A methionine stands out from a helix on the target, an NADPH-dependent FMN reductase from Candidatus Saccharibacteria. Around it lie loops bearing proline, isoleucine, lysine and arginine, then a strand and another helix. A 91-residue minibinder faces this site with its second and third helices.

Target: MKIAVIVGSLRNGSYNHVLAHALVERLPAGSEVEWLKLTEIPFVNEDLEAEVPEVVQLAAQQVAEADGLLIVSPEYNRGIPAVTKNIVDWLSRPSTGHPLKGKPVAIAGISSGPIKTMVMQSQLRPVLAHTQAVVLTAPVIALTIGDDNMTASGGVSDVTARHLDAYIAAFMVHVERYTERV

Starting binder: GLDEARDLLQQLIRLVDRLQRMVDNGDDDKDEYNKILSQFADTNADFNWEVYLNEDTDDEEDKRLLREYRREFDRKEQQMFRLIAYFDYHN

Folding the sequences together gives this model.
Amino acid sequence: MKIAVIVGSLRNGSYNHVLAHALVERLPAGSEVEWLKLTEIPFVNEDLEAEVPEVVQLAAQQVAEADGLLIVSPEYNRGIPAVTKNIVDWLSRPSTGHPLKGKPVAIAGISSGPIKTMVMQSQLRPVLAHTQAVVLTAPVIALTIGDDNMTASGGVSDVTARHLDAYIAAFMVHVERYTERV
Amino acid sequence: GLDEARDLLQQLIRLVDRLQRMVDNGDDDKDEYNKILSQFADTNADFNWEVYLNEDTDDEEDKRLLREYRREFDRKEQQMFRLIAYFDYHN
């Protein structure tokens, strides 16, 4: 089973990168993981669609070939970070082959604020639904930065660990349910 | 179980009422606001966990109740987001 991963932060070692790794570690043995590289992806621009940049083509191919997509993103200004929205926008374009159509997707996030990432997730779900992605609605992983949840080194509390385990189990069921229908 | 999901829905309703009262009274207590937001996020996560645990039931009454709780939770969640936007704009 192949899982594509988008981390909605460009900074190496961000808490969302740490969360993404914690989730990926829980995938079944033998799972293939494809991390999308966002640092060189330009903003969506219709002028670029005549000759789609290679980095965008690679990202689209990684998503198209994946059985499921995991998006792990922070929340900026009660919203979807620009880098997260941008890659979703590219993947919605005909020029990238609509790789989100029918794709099983799950969203997770960690932030410093008390709302965690709940506003970001609530905005991203209808965006992804419009791209015809099939988004996992429950359970939800939305965390706040702190030693009682997840440390910078990736240590998690027993409660958080159980929630991450259940989330990945639910995501795998979700992927299996929708992979053969596309 | 479903009793837990119902209790979490009531918890969300109380959080919505608390923030609504702050807004109505012009209360800009940042510490209380942040506490409500944290409790909302935890309540949301716990509710979605209970949905996951119960969504594969064969009991038709349980299916009906779960759907009703999800609809009500969604409505209250949207109300909470609107209150958050209002509070942020005015404070």
């Amino acid at each position: 089973m192949k899982i594509a991963v988008i981390v909605g932060s460009l900074r190496n070692g961000s808490y969302n990168h740490v969360l993404a790794h914690a989730l990926v570690e829980r995938l079944p043995a033998g799972s293939e993981v494809e991390w999308l590289k966002l640092t060189e992806i330009p903003f969506v621009n219709e002028d670029l669609e005549a000759e789609v940049p290679e980095v965008v083509q690679l990202a689209a191919q990684q998503v198209a070939e994946a059985d499921g997509l995991l998006i792990v993103s922070p929340e900026y200004n009660r919203g979807i970070p620009a880098v997260t929205k941008n890659i979703v926008d590219w993947l919605s374009r005909p020029s990238t082959g609509h790789p989100l159509k029918g794709k099983p997707v799950a969203i997770a996030g960690i932030s410093s604020g008390p709302i965690k990432t709940m506003v970001m997730q609530s905005q991203l779900r209808p965006v992804l639904a419009h791209t015809q992605a099939v988004v996992l609605t429950a359970p939800v992983i939305a965390l706040t930065i702190g030693d009682d949840n997840m440390t910078a080194s990736g240590g998690v509390s027993d409660v958080t660990a159980r929630h991450l385990d259940a989330y990945i189990a639910a995501f795998m069921v979700h992927v299996e349910r929708y992979t053969e229908r596309v | 179980g479903l009793d837990e999901a119902r209790d979490l829905l009531q918890q969300l309703i109380r959080l919505v009422d608390r923030l609504q009262r702050m807004v109505d009274n012009g209360d800009d207590d940042k510490d209380e606001y942040n506490k409500i937001l944290s409790q909302f996020a935890d309540t949301n996560a716990d509710f979605n966990w209970e949905v996951y645990l119960n969504e594969d039931t064969d009991d038709e009454e349980d299916k009906r109740l779960l759907r009703e709780y999800r609809r009500e939770f969604d409505r209250k969640e949207q109300q909470m987001f609107r209150l958050i936007a209002y509070f942020d704009y005015h404070n």

Nothing here is measured: all structures and binding effects are computational predictions. Each design is built on and compared with the template, the best binder so far. Arg78 and residues numbered above 100 are the target's; all others named are the binder's.

## Design 1: positions 33, 51, 88

Tyr33 goes to Trp, Val51 to Ile and Asp88 to Gly. Tyr33 hydrogen-bonds to Arg78, Asp88 forms a salt bridge with it, and Val51 grazes Ala138. Here is the call: predicted binding is down, and the template stays. Trp33 only brushes Arg78, and the other two make no lasting contact. Losing the arginine's polar partners is the likely cost.

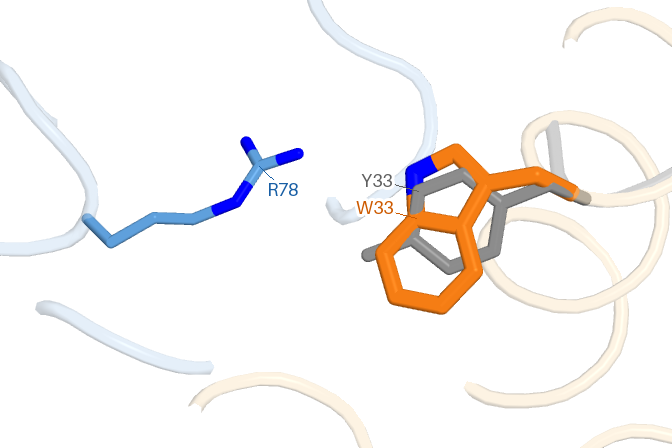
Tyr33 to Trp near Arg78, with the old side chain gray, the new one orange and target residues blue. Throughout, dashed lines are the polar contacts of just the one model drawn; the text follows the consensus of the predictions, so the two can differ.

## Design 2: positions 70, 81, 84

Arg70 goes to Tyr, Phe81 to Asn and Ile84 to Ser. Phe81 rests on Val119 and Ser122; Arg70 skims Thr137, and Ile84 skims Arg78 and Ile115. With these changes, the complex is predicted to form far less readily, so they are dropped. No reliable placement emerges. Small polar residues may strip helix 3 of useful hydrophobic surface.

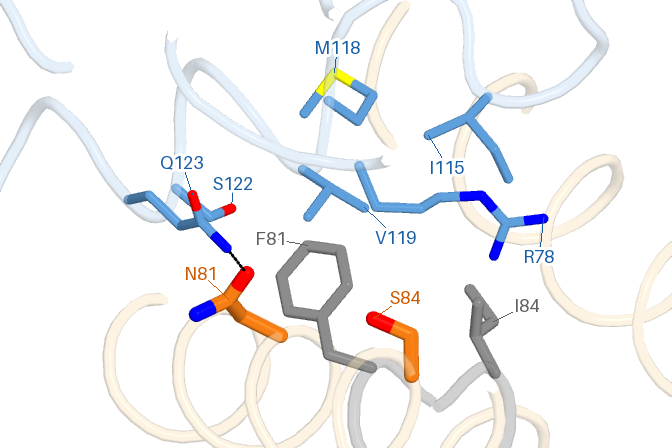
Phe81 to Asn and Ile84 to Ser, with Arg78, Ile115, Val119 and Ser122.

## Design 3: position 37

Leu37, which nestles against Pro114 and Ile115, goes to His. Computed for this change: much weaker binding. The template stands. The model cannot dock this binder with confidence, which suggests that a flat, polar ring fits the nonpolar loop side chains poorly.

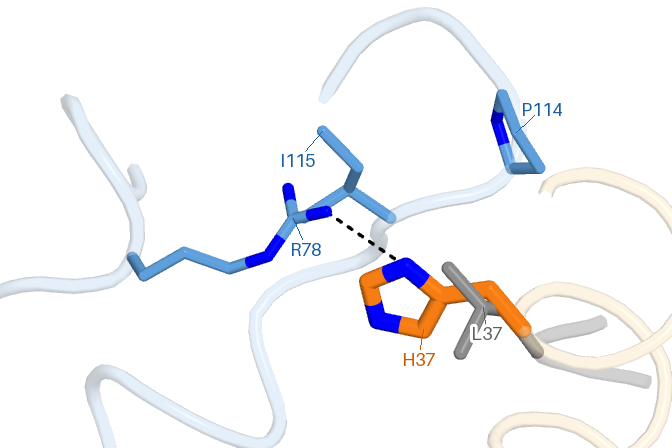
Leu37 to His, with Arg78, Pro114 and Ile115.

## Design 4: positions 37, 46, 70

Leu37 goes to Asn, Asp46 to His and Arg70 to Glu. Leu37 covers Pro114 and Ile115, Asp46 has no regular partner, and Arg70 just reaches Thr137. Probably, by the prediction, the trio leaves the binder holding far less tightly; none is kept. The binding arrangement is uncertain. Replacing leucine with a polar amide is a plausible cause, though not isolated.

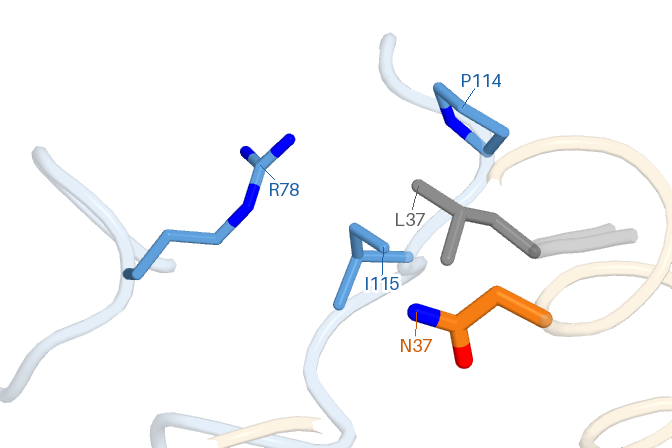
Leu37 to Asn, with Arg78, Pro114 and Ile115.

## Design 5: positions 33, 41, 81

Tyr33 goes to Phe, Ala41 to Phe and Phe81 to Gln. The old residues meet Arg78, the Ile115–Lys116 stretch, and Val119 with Ser122, respectively. The call here: predicted binding is sharply down, and the template holds. No trustworthy complex results. The missing hydroxyl, crowding at 41 and the lost ring at 81 could each contribute.

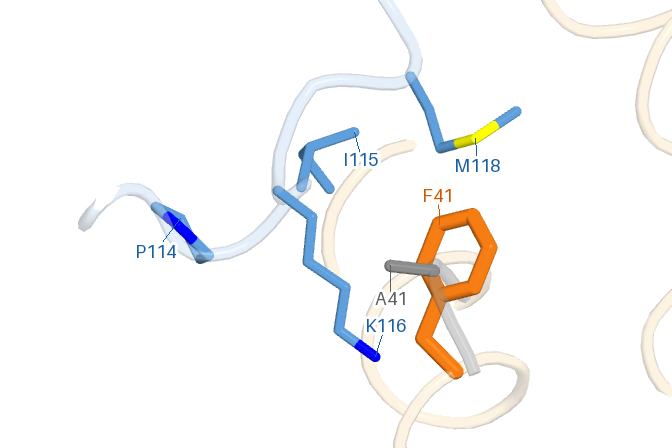
Ala41 to Phe, with Pro114, Ile115, Lys116 and Met118.

## Design 6: positions 34, 37, 77

Asn34 goes to Ile, Leu37 to Phe and Glu77 to Trp. Asn34 and Leu37 share Pro114, Leu37 also meets Ile115, and Glu77 has no steady partner. If the binder undergoes these changes, its complex is expected to form much less readily, so they are discarded. Its position is unresolved; extra bulk may hold helix 2 off the loop.

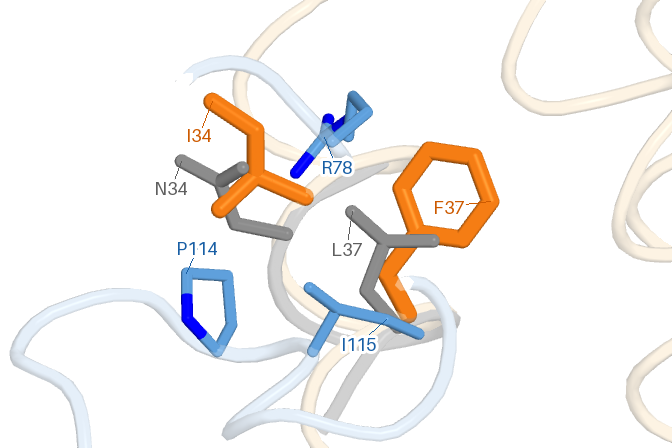
Leu37 to Phe and Asn34 to Ile, overlaid on the template's pose, with Arg78, Pro114 and Ile115.

## Design 7: positions 38, 40, 81

Ser38 goes to Tyr, Phe40 to Asn and Phe81 to Val. Ser38 grazes Pro114, Phe40 leans on Ile115, and Phe81 covers Val119 and Ser122. Computed for the set: far weaker binding. The starting binder remains the template. Without a dependable model of the complex, the loss of both aromatic rings is only a suspect.

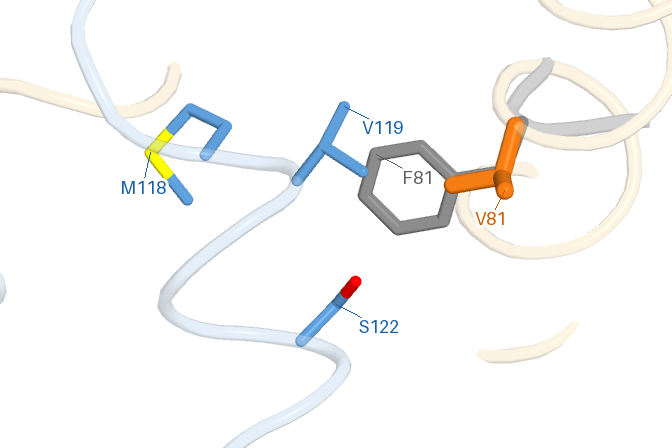
Phe81 to Val, overlaid on the template's pose, with Met118, Val119 and Ser122.

## Design 8: position 45

Ala45, in slight contact with Val140, goes to Met. The prediction is that this probably leaves the binder gripping more tightly, and it becomes the template. Met45 lightly touches Val140, Ile141, Ala142 and His163, while Ser38 settles against Pro114. The long, flexible chain seems to span a gap that alanine leaves open.

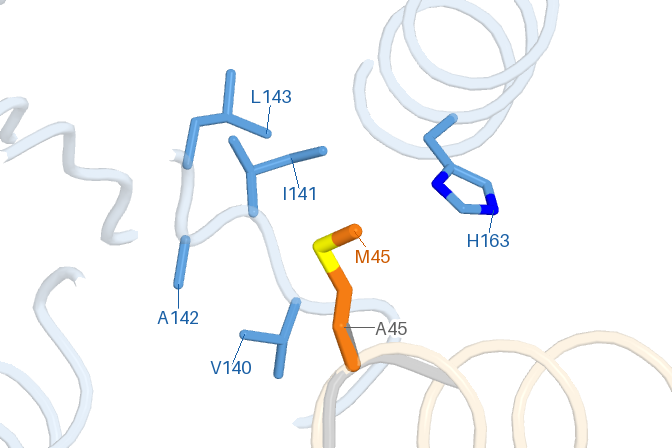
Ala45 to Met, with Val140, Ile141, Ala142, Leu143 and His163.

## Design 9: position 77

Glu77, which makes no persistent target contact, goes to Lys. The call for this charge reversal: predicted binding is flat, and Glu77 stays. Lys77 brushes Met118 and Phe40 gains contact with it, but Ser38 slips off Pro114. Charge here appears to matter little.

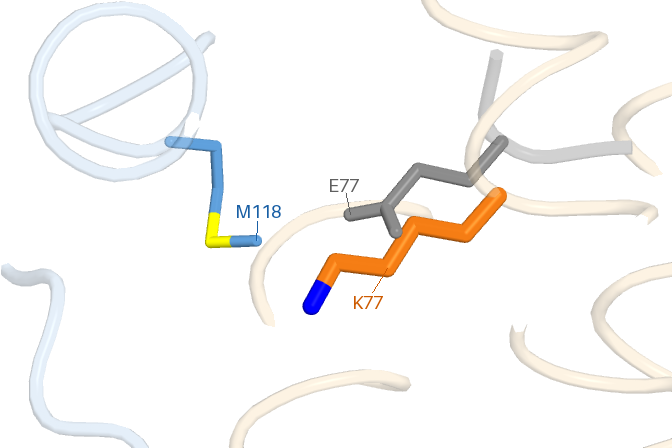
Glu77 to Lys, beside Met118.

## Design 10: position 49

Trp49, now lying against His163 and Ala166, goes to Phe. With this change, the complex is predicted to form more readily, and Phe49 joins the template. It keeps both partners, and Tyr52 gains Ala166. The smaller ring may let the helices sit closer.

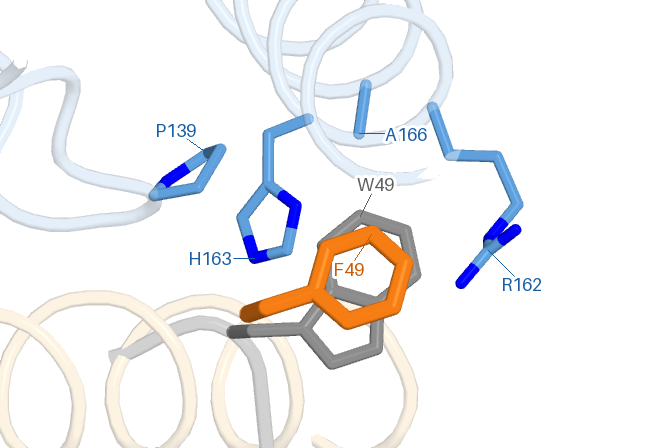
Trp49 to Phe, with Pro139, Arg162, His163 and Ala166.

## Design 11: positions 51, 81, 88

Val51 goes to Ile, Phe81 to Tyr and Asp88 to Thr. Val51 now rests on Ala138, Phe81 spans Met118, Val119 and Ser122, and Asp88 pairs with Arg78. Computed for these changes: weaker binding, so none carries forward. Tyr81 keeps the ring's contacts and hydrogen-bonds to the Met118 backbone, but Ile51 loosens, and Arg78 loses its bonds to positions 88 and 33. As in design 1, Ile51 and the broken salt bridge cannot be told apart.

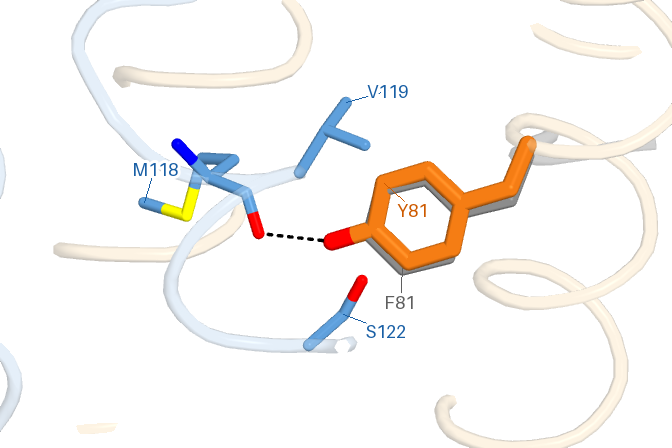
Phe81 to Tyr, with Met118, Val119 and Ser122.

## Design 12: positions 48, 73, 77

Asn48 goes to Met, Phe73 to Ala and Glu77 to Met. Only Asn48 has steady partners: Ala138, Pro139 and Val140. Probably, the modelling says, the binder now holds more tightly; all three enter the template. Met48 lies on Ala138 and Val140, and Ala73 stays clear of the target. Met77, Ala41 and Phe40, which leaves Ile115, gather around Met118. Added hydrophobic cover is a reasonable explanation, but no single change can take the credit.

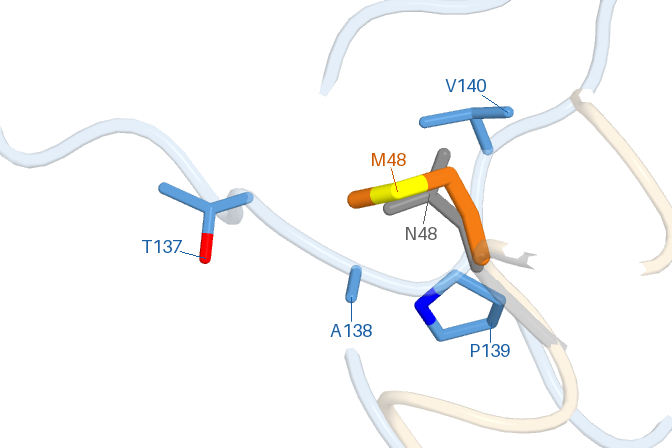
Asn48 to Met, with Thr137, Ala138, Pro139 and Val140.

## Design 13: position 45

Met45, now seated against Val140, Ile141, Leu143 and His163, goes to His. Here is the call: predicted binding is down, and Met45 stays. His45 retains only His163, and Asp46 loses its hydrogen bond to that residue. The shorter, polar ring apparently cannot reach the hydrophobic strand.

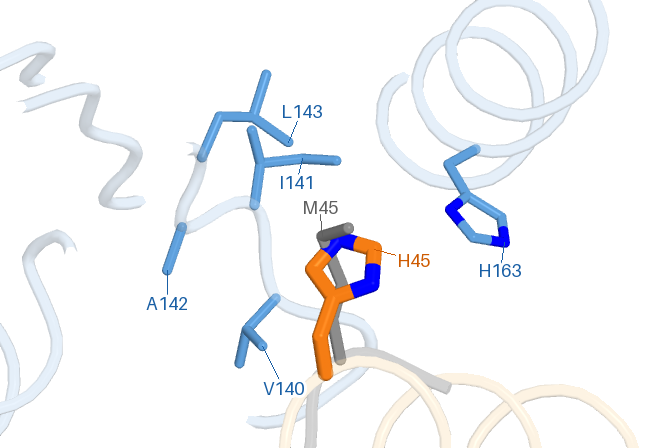
Met45 to His, with Val140, Ile141, Leu143 and His163.

## Design 14: positions 34, 42, 70

Asn34 goes to Tyr, Asp42 to Gln and Arg70 to Leu. Asn34 sits against Pro114, Asp42 forms a salt bridge with Lys116, and Arg70 now hydrogen-bonds to Thr137. So altered, the binder is expected to form its complex less readily, and the template is kept. Tyr34 still meets Pro114 and Gln42 hydrogen-bonds to Lys116 and Asn149, but Leu70 disengages. The Tyr33–Arg78 and Ser38–Pro114 hydrogen bonds also go. The new neutral bonds may not repay these losses and the missing charge pair.

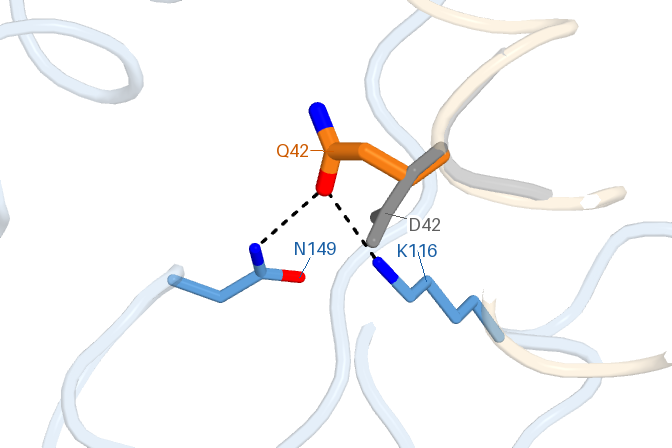
Asp42 to Gln, with Lys116 and Asn149.

## Design 15: position 45

Met45, bridging Val140, Ile141, Leu143 and His163, goes to Leu. Computed for this swap: weaker binding. The template is unchanged. Leu45 meets only His163, and the Asp46–His163 and Ser38–Pro114 hydrogen bonds disappear. Since leucine is also hydrophobic, methionine's advantage probably lies in its unbranched reach.

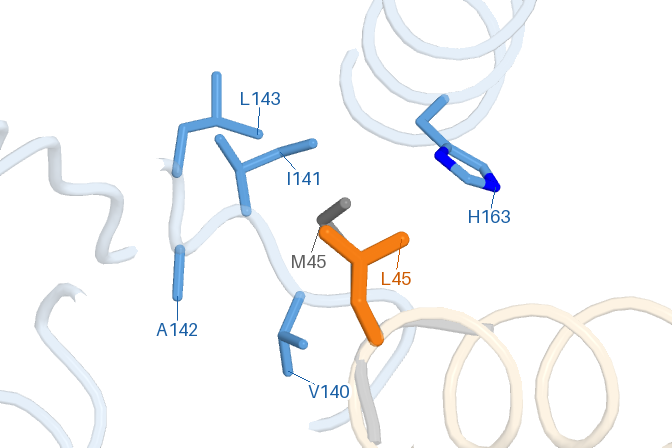
Met45 to Leu, with Val140, Ile141, Leu143 and His163.

## Design 16: position 37

Leu37, still against Pro114 and Ile115, goes to Phe, this time alone. Probably, as modelled, this leaves the binder attached far less tightly, so Leu37 stays. The binder shifts, putting Phe37 on Val119. Asn34 leaves Pro114 for Arg78 and Ile115, and Tyr33 and Ser38 lose their hydrogen bonds. Taken with the His and Asn results, this suggests the loop needs leucine's shape as well as its hydrophobicity.

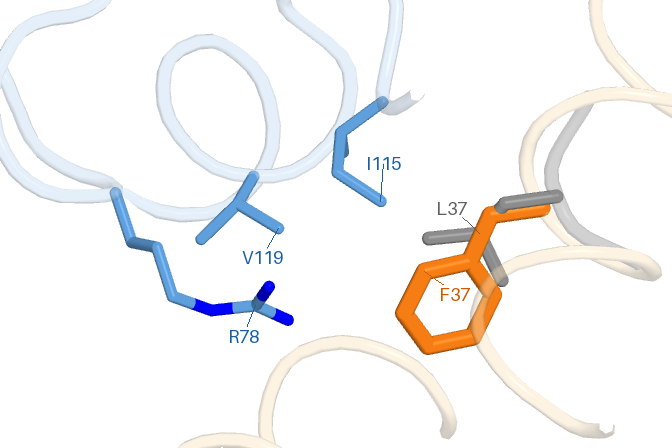
Leu37 to Phe, with the template overlaid on the new pose, near Arg78, Ile115 and Val119.

## Design 17: position 84

Ile84, now resting on Arg78 and Ile115, goes to Leu. The call: predicted binding is essentially flat, and the template keeps Ile84. Leu84 has the same partners, so the branching of this aliphatic chain seems unimportant.

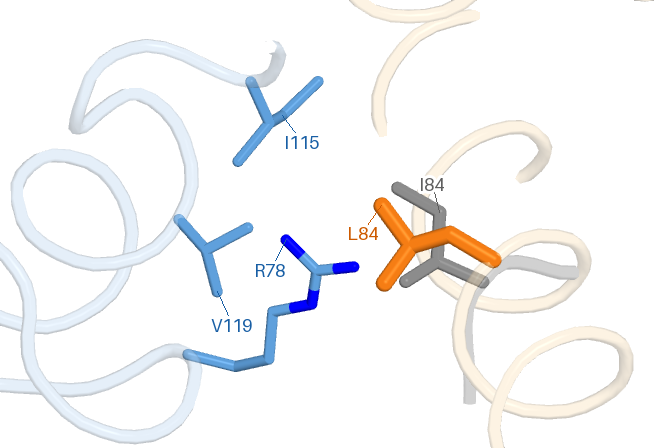
Ile84 to Leu, with Arg78, Ile115 and Val119.

## Design 18: position 52

Tyr52, spread over Ala138, Pro139, Ala166 and Ala170, goes to Arg. After this change, the complex is predicted to form about as readily, and Tyr52 is retained. Arg52 keeps every partner except Ala166, its long hydrocarbon stem perhaps standing in for the ring.

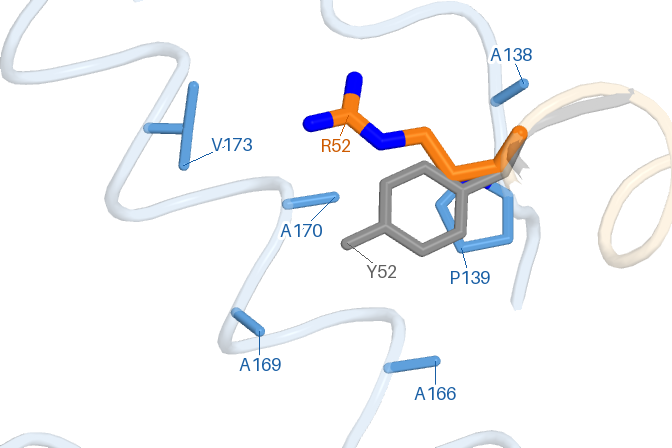
Tyr52 to Arg, with Ala138, Pro139, Ala166 and Ala170.

## The resulting binder

Design 12 is the best overall, carrying Ala45 to Met, Asn48 to Met, Trp49 to Phe, Phe73 to Ala and Glu77 to Met. Its interface is confidently modelled, and its predicted binding is far better than the starting binder's.

Final binder: GLDEARDLLQQLIRLVDRLQRMVDNGDDDKDEYNKILSQFADTNMDFMFEVYLNEDTDDEEDKRLLREYRREADRKMQQMFRLIAYFDYHN

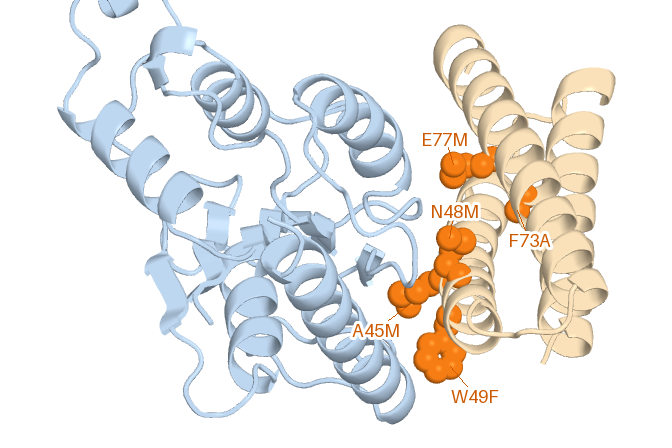
The final complex, with the target pale blue, the binder pale orange and the changed side chains as orange spheres.

## What the target wants

The predictions favor a closely fitted hydrophobic face. The clearest preferences are leucine at 37 against Pro114 and Ile115, methionine at 45 reaching from His163 to the strand, and phenylalanine over tryptophan at 49. They disfavor rings at 37 and shorter side chains at 45.

Evidence from grouped changes is less certain. It favors surrounding Met118 with Phe40, a small Ala41, Met77 and Phe81, and covering Ala138 and Val140 with Met48. It also favors keeping the polar rim: Tyr33 and Asp88 for Arg78, Asp42 for Lys116, and Arg70 for Thr137. Position 84 accepts Ile or Leu, and 52 accepts Tyr or Arg. The predictions caution against shrinking the hydrophobic side chains at 40 and 81, and against giving up a salt bridge for a neutral contact.